# Tuning a helical minibinder against a RelE/ParE family toxin

Let's begin with our starting design, a 73-residue minibinder that lays two helices against a type II toxin-antitoxin system RelE/ParE family toxin from Coriobacteriales. Every structure and binding effect we discuss comes from computation, and none from an experiment.

The target sequence is: MDKLYATKKLEEICTDEKKCRRMRPDIAKGIKLRHNALETAYDLDDLTSLDLGGRWHQLHGNRKNQWAGKLTKNYRIIVEPINGSIKVTEIEKTTDKASAIKVISIEDYH

The starting binder is: SELERRERHIEKQLKKTQARIAAGQADFAGMSEAEKKANLEDFEEEDRQEKGWEAFALINLKRVREALRRAAQ

Computed backbone of the complex, before any changes:
Amino acid sequence: MDKLYATKKLEEICTDEKKCRRMRPDIAKGIKLRHNALETAYDLDDLTSLDLGGRWHQLHGNRKNQWAGKLTKNYRIIVEPINGSIKVTEIEKTTDKASAIKVISIEDYH
Amino acid sequence: SELERRERHIEKQLKKTQARIAAGQADFAGMSEAEKKANLEDFEEEDRQEKGWEAFALINLKRVREALRRAAQ
């Protein structure tokens, strides 16, 4: 999937493995695995079937538009689907309609 | 069509998955014996997951191609 990031720091730790291992050695392996699964998946439905190790699940209540994937026993990566982007699919020379997601946060579920 | 988009996505991601498998195996093979011992469990977990993703992609690509052939009748 195409990916956006809520902050520059999230983008750095998700896309730069060496920097991630230096800054967050505690979760770097999980980030690599979940981020590669997000790259590979066509959409969220595909992701949940493809990445069983991520234990992807939808959040509840005010967060029902968000999905959580496992990084460690206590840490999760939070993403949300990007809806309604017409610009990506109809104006491009090559129509790539792979779904897009935004990486929102890394959270301690302790 | 949605099936054609899905086919192109799977083909693209299959190539990327296969490249990551090859790169991970080459990196591990290039390690010293001490490094291999320290990294064996992590390497095996990553290799297993990527190979699972490869297998899933191959199955889905076959299914999508079959559906496309039926739609062309």
């Amino acid at each position: 999937m195409d990916k956006l990031y809520a902050t520059k720091k999230l983008e750095e730790i998700c896309t730069d493995e060496k920097k991630c291992r230096r800054m967050r050695p505690d979760i770097a392996k999980g980030i690599k695995l979940r981020h590669n699964a997000l790259e590979t998946a066509y959409d969220l439905d595909d992701l949940t079937s493809l990445d069983l190790g991520g234990r992807w699940h939808q959040l509840h209540g005010n967060r029902k538009n968000q999905w959580a994937g496992k990084l460690t026993k206590n840490y999760r990566i939070i993403v949300e689907p990007i809806n309604g982007s017409i610009k990506v699919t109809e104006i491009e020379k090559t129509t790539d309609k792979a779904s897009a997601i935004k990486v929102i946060s890394i959270e301690d579920y302790h | 069509s949605e099936l054609e988009r899905r086919e192109r996505h799977i083909e693209k991601q299959l190539k990327k998955t296969q490249a990551r498998i090859a790169a991970g195996q080459a990196d591990f093979a290039g390690m010293s014996e001490a490094e291999k011992k320290a990294n064996l469990e992590d390497f095996e977990e990553e290799d297993r997951q990527e190979k699972g993703w490869e297998a899933f992609a191959l199955i889905n690509l076959k299914r999508v191609r079959e559906a496309l052939r039926r739609a062309a009748q």

The binder's first helix runs past a target loop and the helix leading into it. Binder Glu2, Arg6 and His9 gather around target Tyr42, with Arg6 also forming a salt bridge to target Asp43. Further along, binder Gln13 and Lys16 meet target Glu39, and binder Arg20 reaches target Asn36 and Thr40.

On the second helix, binder Asp42, Glu45 and Glu46 pair with target Lys29 and Lys32. Binder Trp53 lies against target Asn36, Ala37 and Leu50, and binder Phe56 against target Ser49 and Leu50.

Every mutation is in the binder, and we compare each mutant with the running best, initially this design.

## Arg6Leu/Glu45Asp

With Arg6Leu/Glu45Asp, the modelled interface deteriorates sharply. Arg6, on the first helix, normally lies against target Tyr42 and pairs with target Asp43, while Glu45, on the second, pairs with target Lys29. Leucine cannot form a salt bridge, and aspartate holds its charge on a shorter arm. The mutant has no reliable placement on the target, so we cannot read its contacts or divide the blame. We keep the starting design.

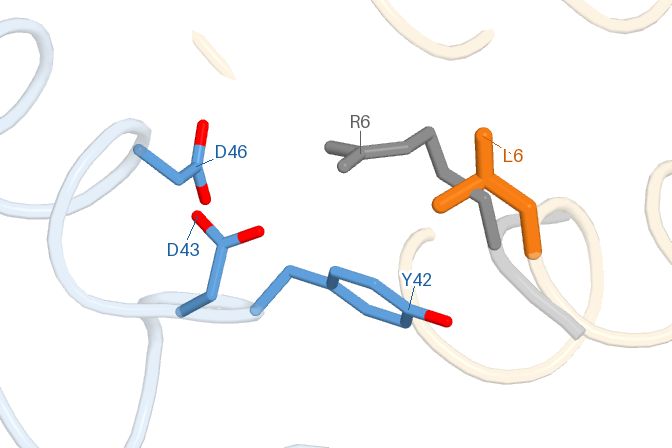
Arg6Leu near target Tyr42, Asp43 and Asp46, with the mutant laid onto the earlier design's pose, the old side chain gray, the new one orange and target residues blue. These views use one predicted model apiece and draw its polar contacts as dashes; the text goes by what most predictions agree on, which may be fewer bonds.

## Gln49Glu

Gln49Glu makes the modelled interaction stronger. On the second helix, the glutamine touches target Leu33 and hydrogen bonds to target Arg34. Glutamate keeps the Leu33 contact and plausibly suits the positive arginine nearby. Yet this model shows no salt bridge there, the new charge sits close to target Asp51, and binder Trp53 loses a hydrogen bond to the backbone of target Leu50. The contacts alone don't explain the gain. This mutant becomes the running best.

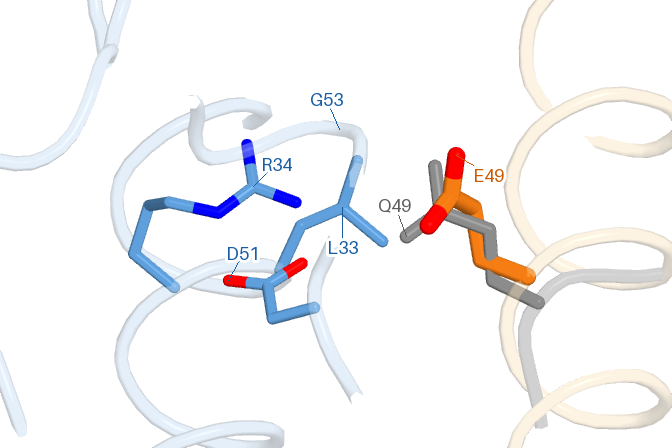
Gln49Glu with target Leu33, Arg34, Asp51 and Gly53.

## Phe56Gln/Ala57Leu

The modelled interface improves with Phe56Gln/Ala57Leu, two neighbors on the second helix. Phenylalanine covers target Asp46, Ser49 and Leu50, whereas glutamine keeps only Leu50. Next door, alanine makes no lasting contact, but leucine reaches target Thr40. Binder Trp53 also shifts, leaving target Leu33 and Asn36 for Thr40, Ala41 and Asp51.

Perhaps leucine fills an empty space, or glutamine suits the polar edge better than a ring does. They arrive together, so neither gets sole credit, and we carry both forward.

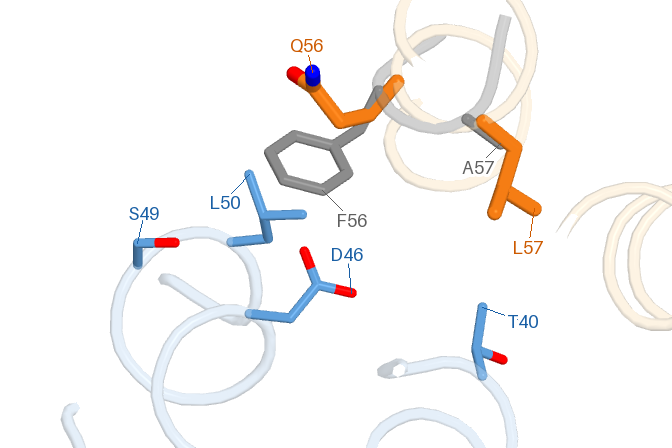
Phe56Gln/Ala57Leu with target Thr40, Asp46, Ser49 and Leu50.

## Lys16His

Under Lys16His, the modelled interaction gets weaker. Lysine reaches from the first helix to form a salt bridge with target Glu39. Histidine, shorter and mostly uncharged, only grazes that residue. The lost charge pair is the likely cost in this background, and we keep the lysine.

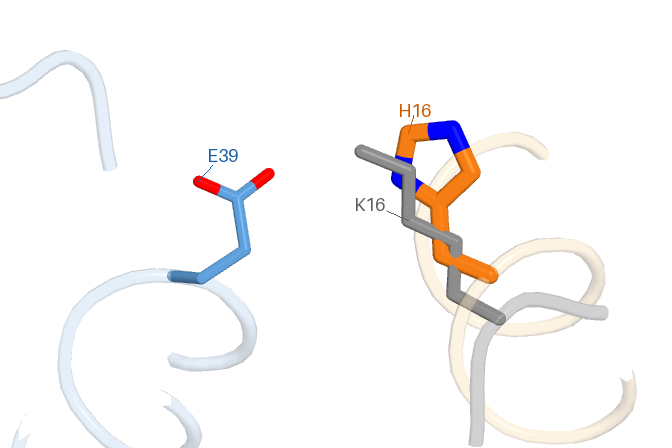
Lys16His with target Glu39.

## Glu49Arg

Reversing a charge with Glu49Arg leaves the modelled interaction much weaker. In the running best, Glu49 now forms a salt bridge with target Arg34. Arginine still touches target Leu33, but loses that bridge and presumably repels Arg34. Elsewhere, binder Arg20 lets go of target Asn36 and Thr40, and binder Asp42 loses its packing against target Lys29. Removing the like charge beside target Asp51 apparently cannot compensate, so glutamate stays.

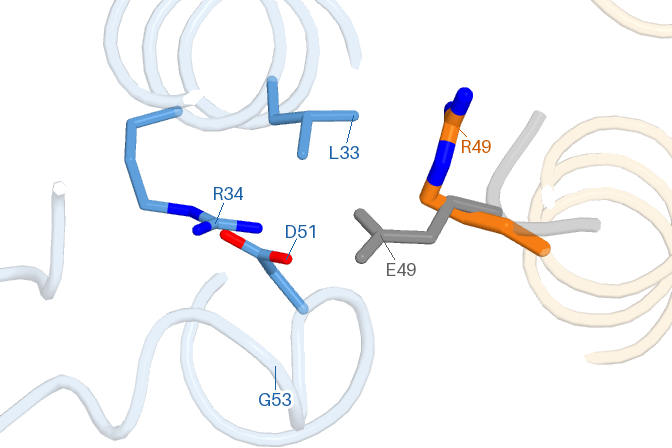
Glu49Arg with target Leu33, Arg34, Asp51 and Gly53.

## Arg5His/Lys16Thr

Arg5His/Lys16Thr, both on the first helix, weakens the modelled interaction. Arg5 only brushes target Tyr42, Asp96 and Lys97, and histidine settles against Tyr42. However, Thr16 gives up the salt bridge to target Glu39, binder Gln13 loses its hydrogen bond to that residue's backbone, and binder Glu2 stops resting on Tyr42. A looser hold around Glu39 may matter, though we cannot separate the two mutations. Neither is kept.

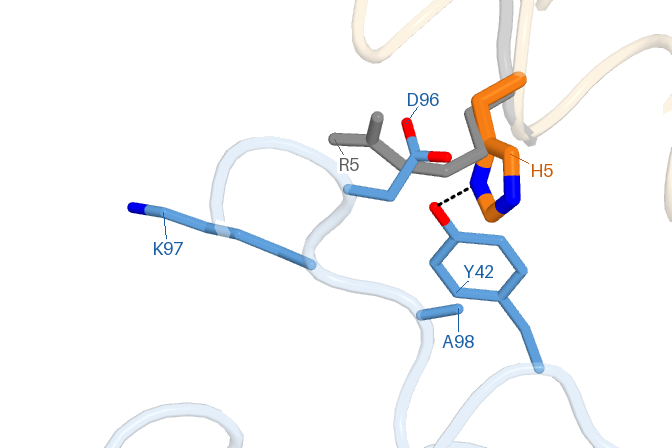
Arg5His with target Tyr42, Asp96, Lys97 and Ala98.

## Trp53Asn

When we make Trp53Asn, the modelled interface deteriorates severely. From the second helix, the indole spans target Ala37, Thr40, Ala41, Leu50 and Asp51. Asparagine reaches only Leu50. A small polar side chain probably leaves this largely nonpolar patch poorly covered, which marks tryptophan as a likely anchor. It remains in place.

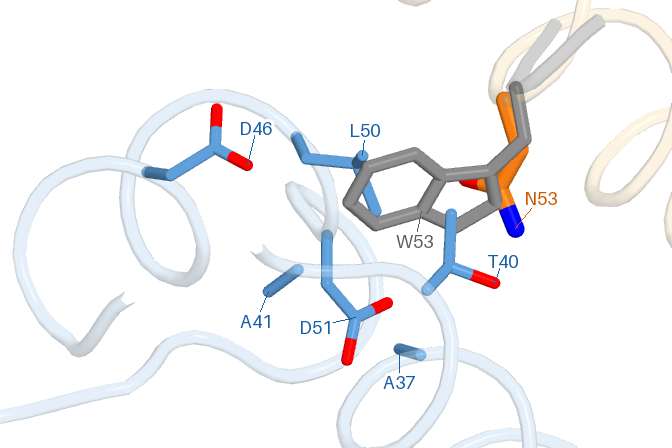
Trp53Asn with target Ala37, Thr40, Ala41, Asp46, Leu50 and Asp51.

## Ile10Tyr

With Ile10Tyr, the modelled interaction gets stronger. Isoleucine, on the first helix, has no consistent contact with the target. Tyrosine extends to lie against target Tyr42 and Asp46, and hydrogen bonds to Asp46. Beside it, binder His9 regains packing and a backbone hydrogen bond with target Ala41, although binder Trp53 loses touch with target Thr40 and Ala41.

A ring with a polar tip seems well matched to a site offering both an aromatic and an acid. This mutant is our new running best.

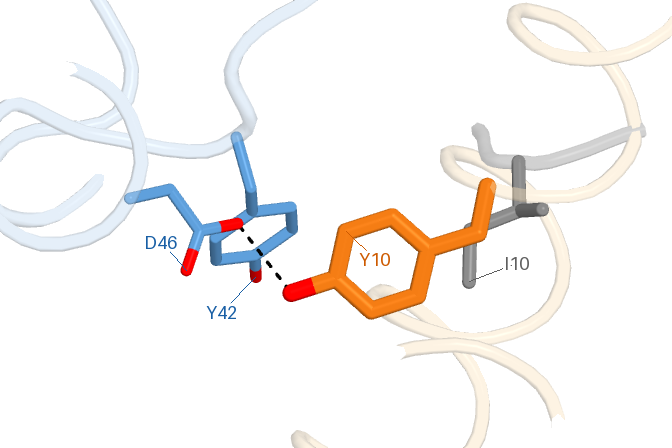
Ile10Tyr with target Tyr42 and Asp46.

## Glu45Asp

On its own, Glu45Asp leaves the modelled interaction about the same. Aspartate loses the contact with target Leu33 but preserves the salt bridge to target Lys29, so charge appears to matter more than length. That points toward Arg6Leu as the trouble in our first mutant, although the background has since changed. We stay with Glu45.

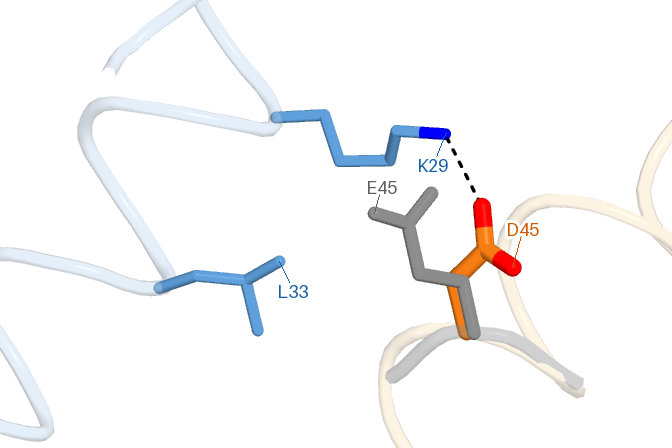
Glu45Asp with target Lys29 and Leu33.

## Leu57Ser

The modelled interface deteriorates with Leu57Ser. Leucine now nestles against target Thr40 and Leu50, while serine merely skims Thr40. Binder Trp53 picks up Thr40 and Ala41, but binder Arg6 and Tyr10 lose their polar bonds to target Asp46. The simplest reading is that position 57 benefits from nonpolar bulk. This supports a role for leucine in the earlier double mutant, and we retain it.

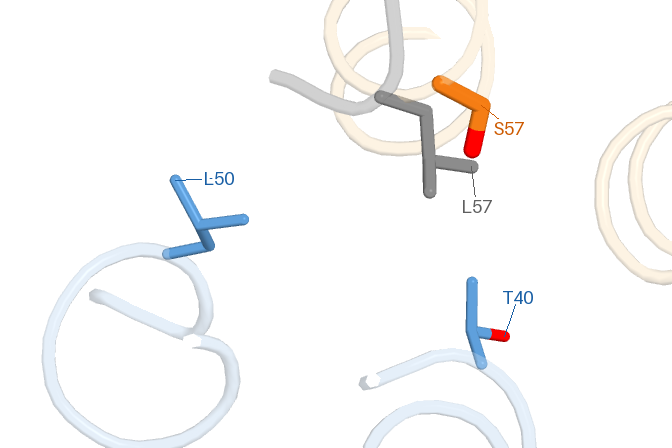
Leu57Ser with target Thr40 and Leu50.

## Gln13His

Gln13His brings no real change to the modelled interface. Glutamine, on the first helix, hydrogen bonds to both the side chain and backbone of target Glu39. Histidine drops those bonds but still rests against target Glu39 and Thr40. Binder Lys16 also loses its salt bridge, so these polar links look dispensable here. The running best stands.

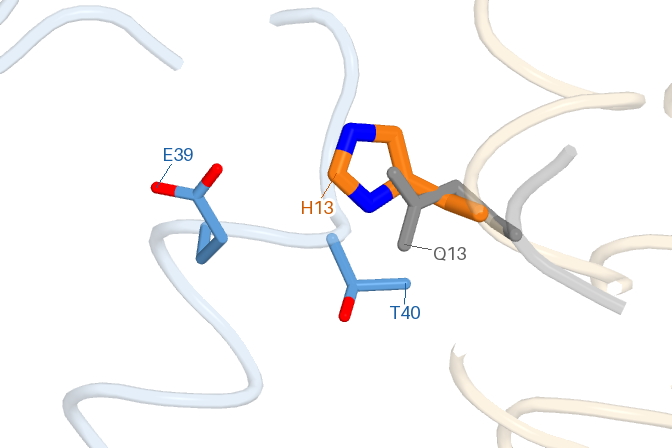
Gln13His with target Glu39 and Thr40.

## Lys16His with Tyr10 present

Returning to Lys16His, we find the modelled interaction essentially unchanged. The salt bridge to target Glu39 disappears again, and histidine finds no stable partner, while binder Glu45 gains packing against target Lys29. Earlier, this mutation carried a cost. Perhaps Tyr10 now steadies the first helix enough to make the bridge less important. With nothing gained, we keep Lys16.

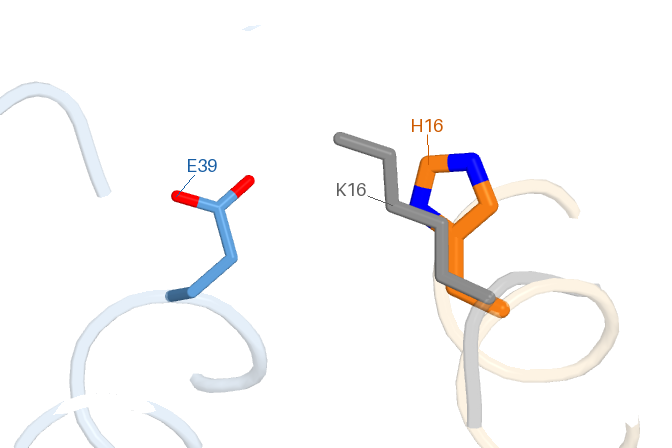
Lys16His with target Glu39.

## Gln56Lys

The modelled interface holds level under Gln56Lys. Either side chain leans on target Leu50, presumably through its hydrocarbon portion. Around target Asp46 there is an exchange: binder Asn60 gains a hydrogen bond, while binder Arg6 and Tyr10 lose their polar bonds to it. Those particular bonds therefore seem replaceable. We continue with Gln56.

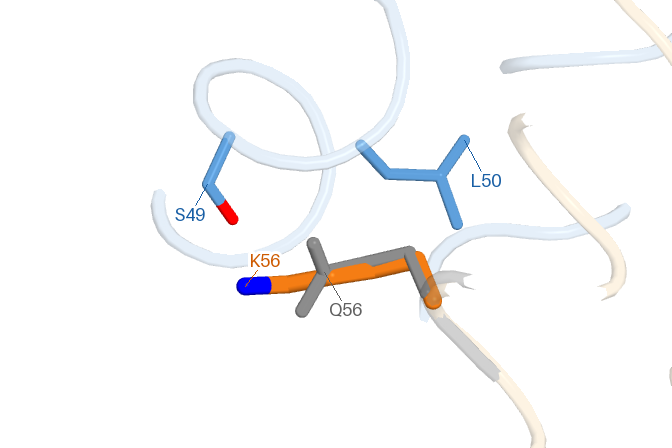
Gln56Lys with target Ser49 and Leu50.

## Glu49Arg with Tyr10 present

In this background, Glu49Arg makes the modelled interaction weaker, though less drastically than before. Arginine contacts target Leu33 but forfeits the salt bridge with target Arg34, and binder Arg20 again loses target Asn36 and Thr40. New contacts, including binder Arg5 against target Lys97, do not make up the difference. Both tests suggest that a positive charge is a poor fit beside Arg34, and Glu49 stays.

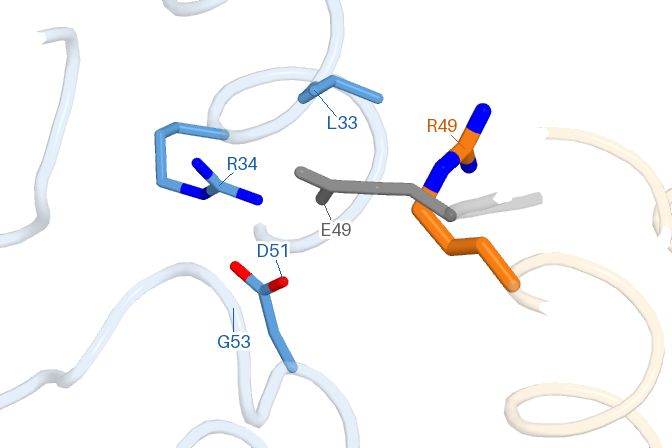
Glu49Arg with target Leu33, Arg34, Asp51 and Gly53.

## Gln13Met

After Gln13Met, the modelled interaction is neither stronger nor weaker. Methionine cannot reproduce glutamine's hydrogen bonds to target Glu39, yet it covers the same Glu39 and Thr40 surface. As with histidine, filling the space appears sufficient. We leave the glutamine in place.

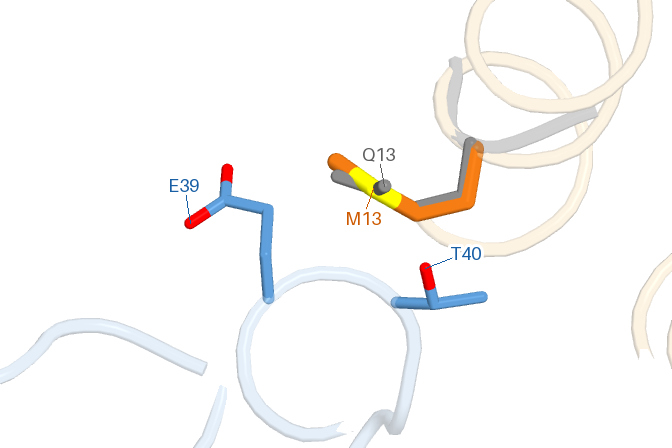
Gln13Met with target Glu39 and Thr40.

## Gln13Met/Gly24Leu

Gln13Met/Gly24Leu leaves the modelled interface much as it was. Methionine again sits against target Glu39 and Thr40. Position 24, further along the first helix, makes no sustained target contact as either glycine or leucine, so the added bulk seems to have nothing to engage. Binder Glu46 slips off target Leu33 without evident cost. Neither mutation is adopted.

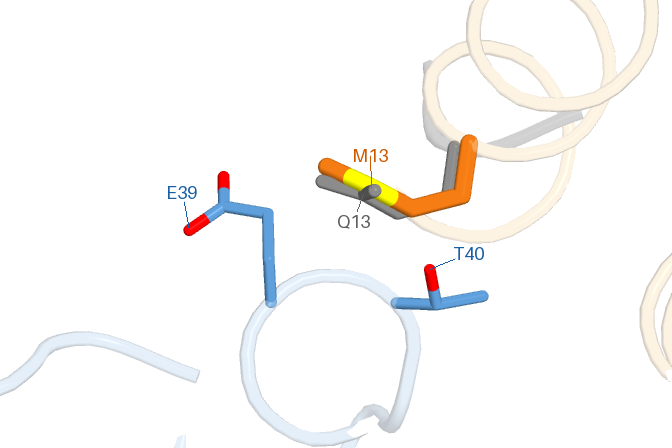
Gln13Met with target Glu39 and Thr40.

## What this target wants from a binder

Our best design overall is Ile10Tyr/Gln49Glu/Phe56Gln/Ala57Leu. Its modelled interaction is far stronger than the starting design's, and its interface is predicted with confidence.

Its sequence is: SELERRERHYEKQLKKTQARIAAGQADFAGMSEAEKKANLEDFEEEDREEKGWEAQLLINLKRVREALRRAAQ

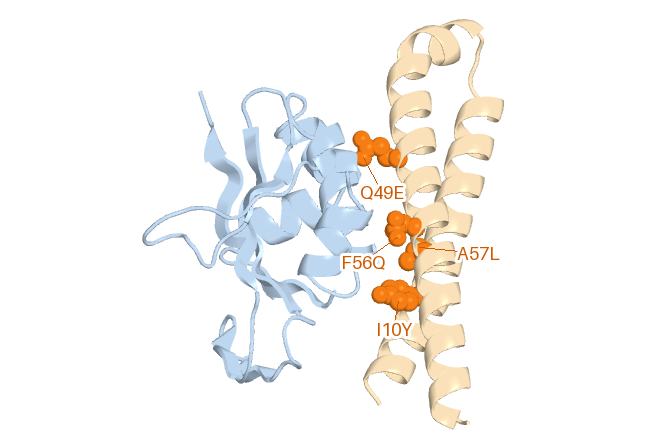
The whole final complex, with the target pale blue, the binder pale orange and the side chains that differ from the start shown as orange spheres.

On the binder's second helix, the predictions favor a large aromatic at position 53 and a bulky nonpolar residue at 57, covering the target surface around Ala37, Thr40 and Leu50. They favor glutamate at 49, facing target Arg34. Binder acids at 42, 45 and 46 meet target Lys29 and Lys32, with either glutamate or aspartate serving at 45.

On the first helix, they favor tyrosine at 10, against target Tyr42 and Asp46. Arg6 is worth keeping beside target Asp43, though it is never tested alone, and Lys16 is the safer partner for target Glu39, with a value that depends on the background. Binder position 13 accepts glutamine, histidine or methionine, and position 56 accepts glutamine or lysine.

What the predictions tell us to avoid is a small polar side chain at binder position 53 or 57, a positive charge at 49, and the Arg6Leu/Glu45Asp combination.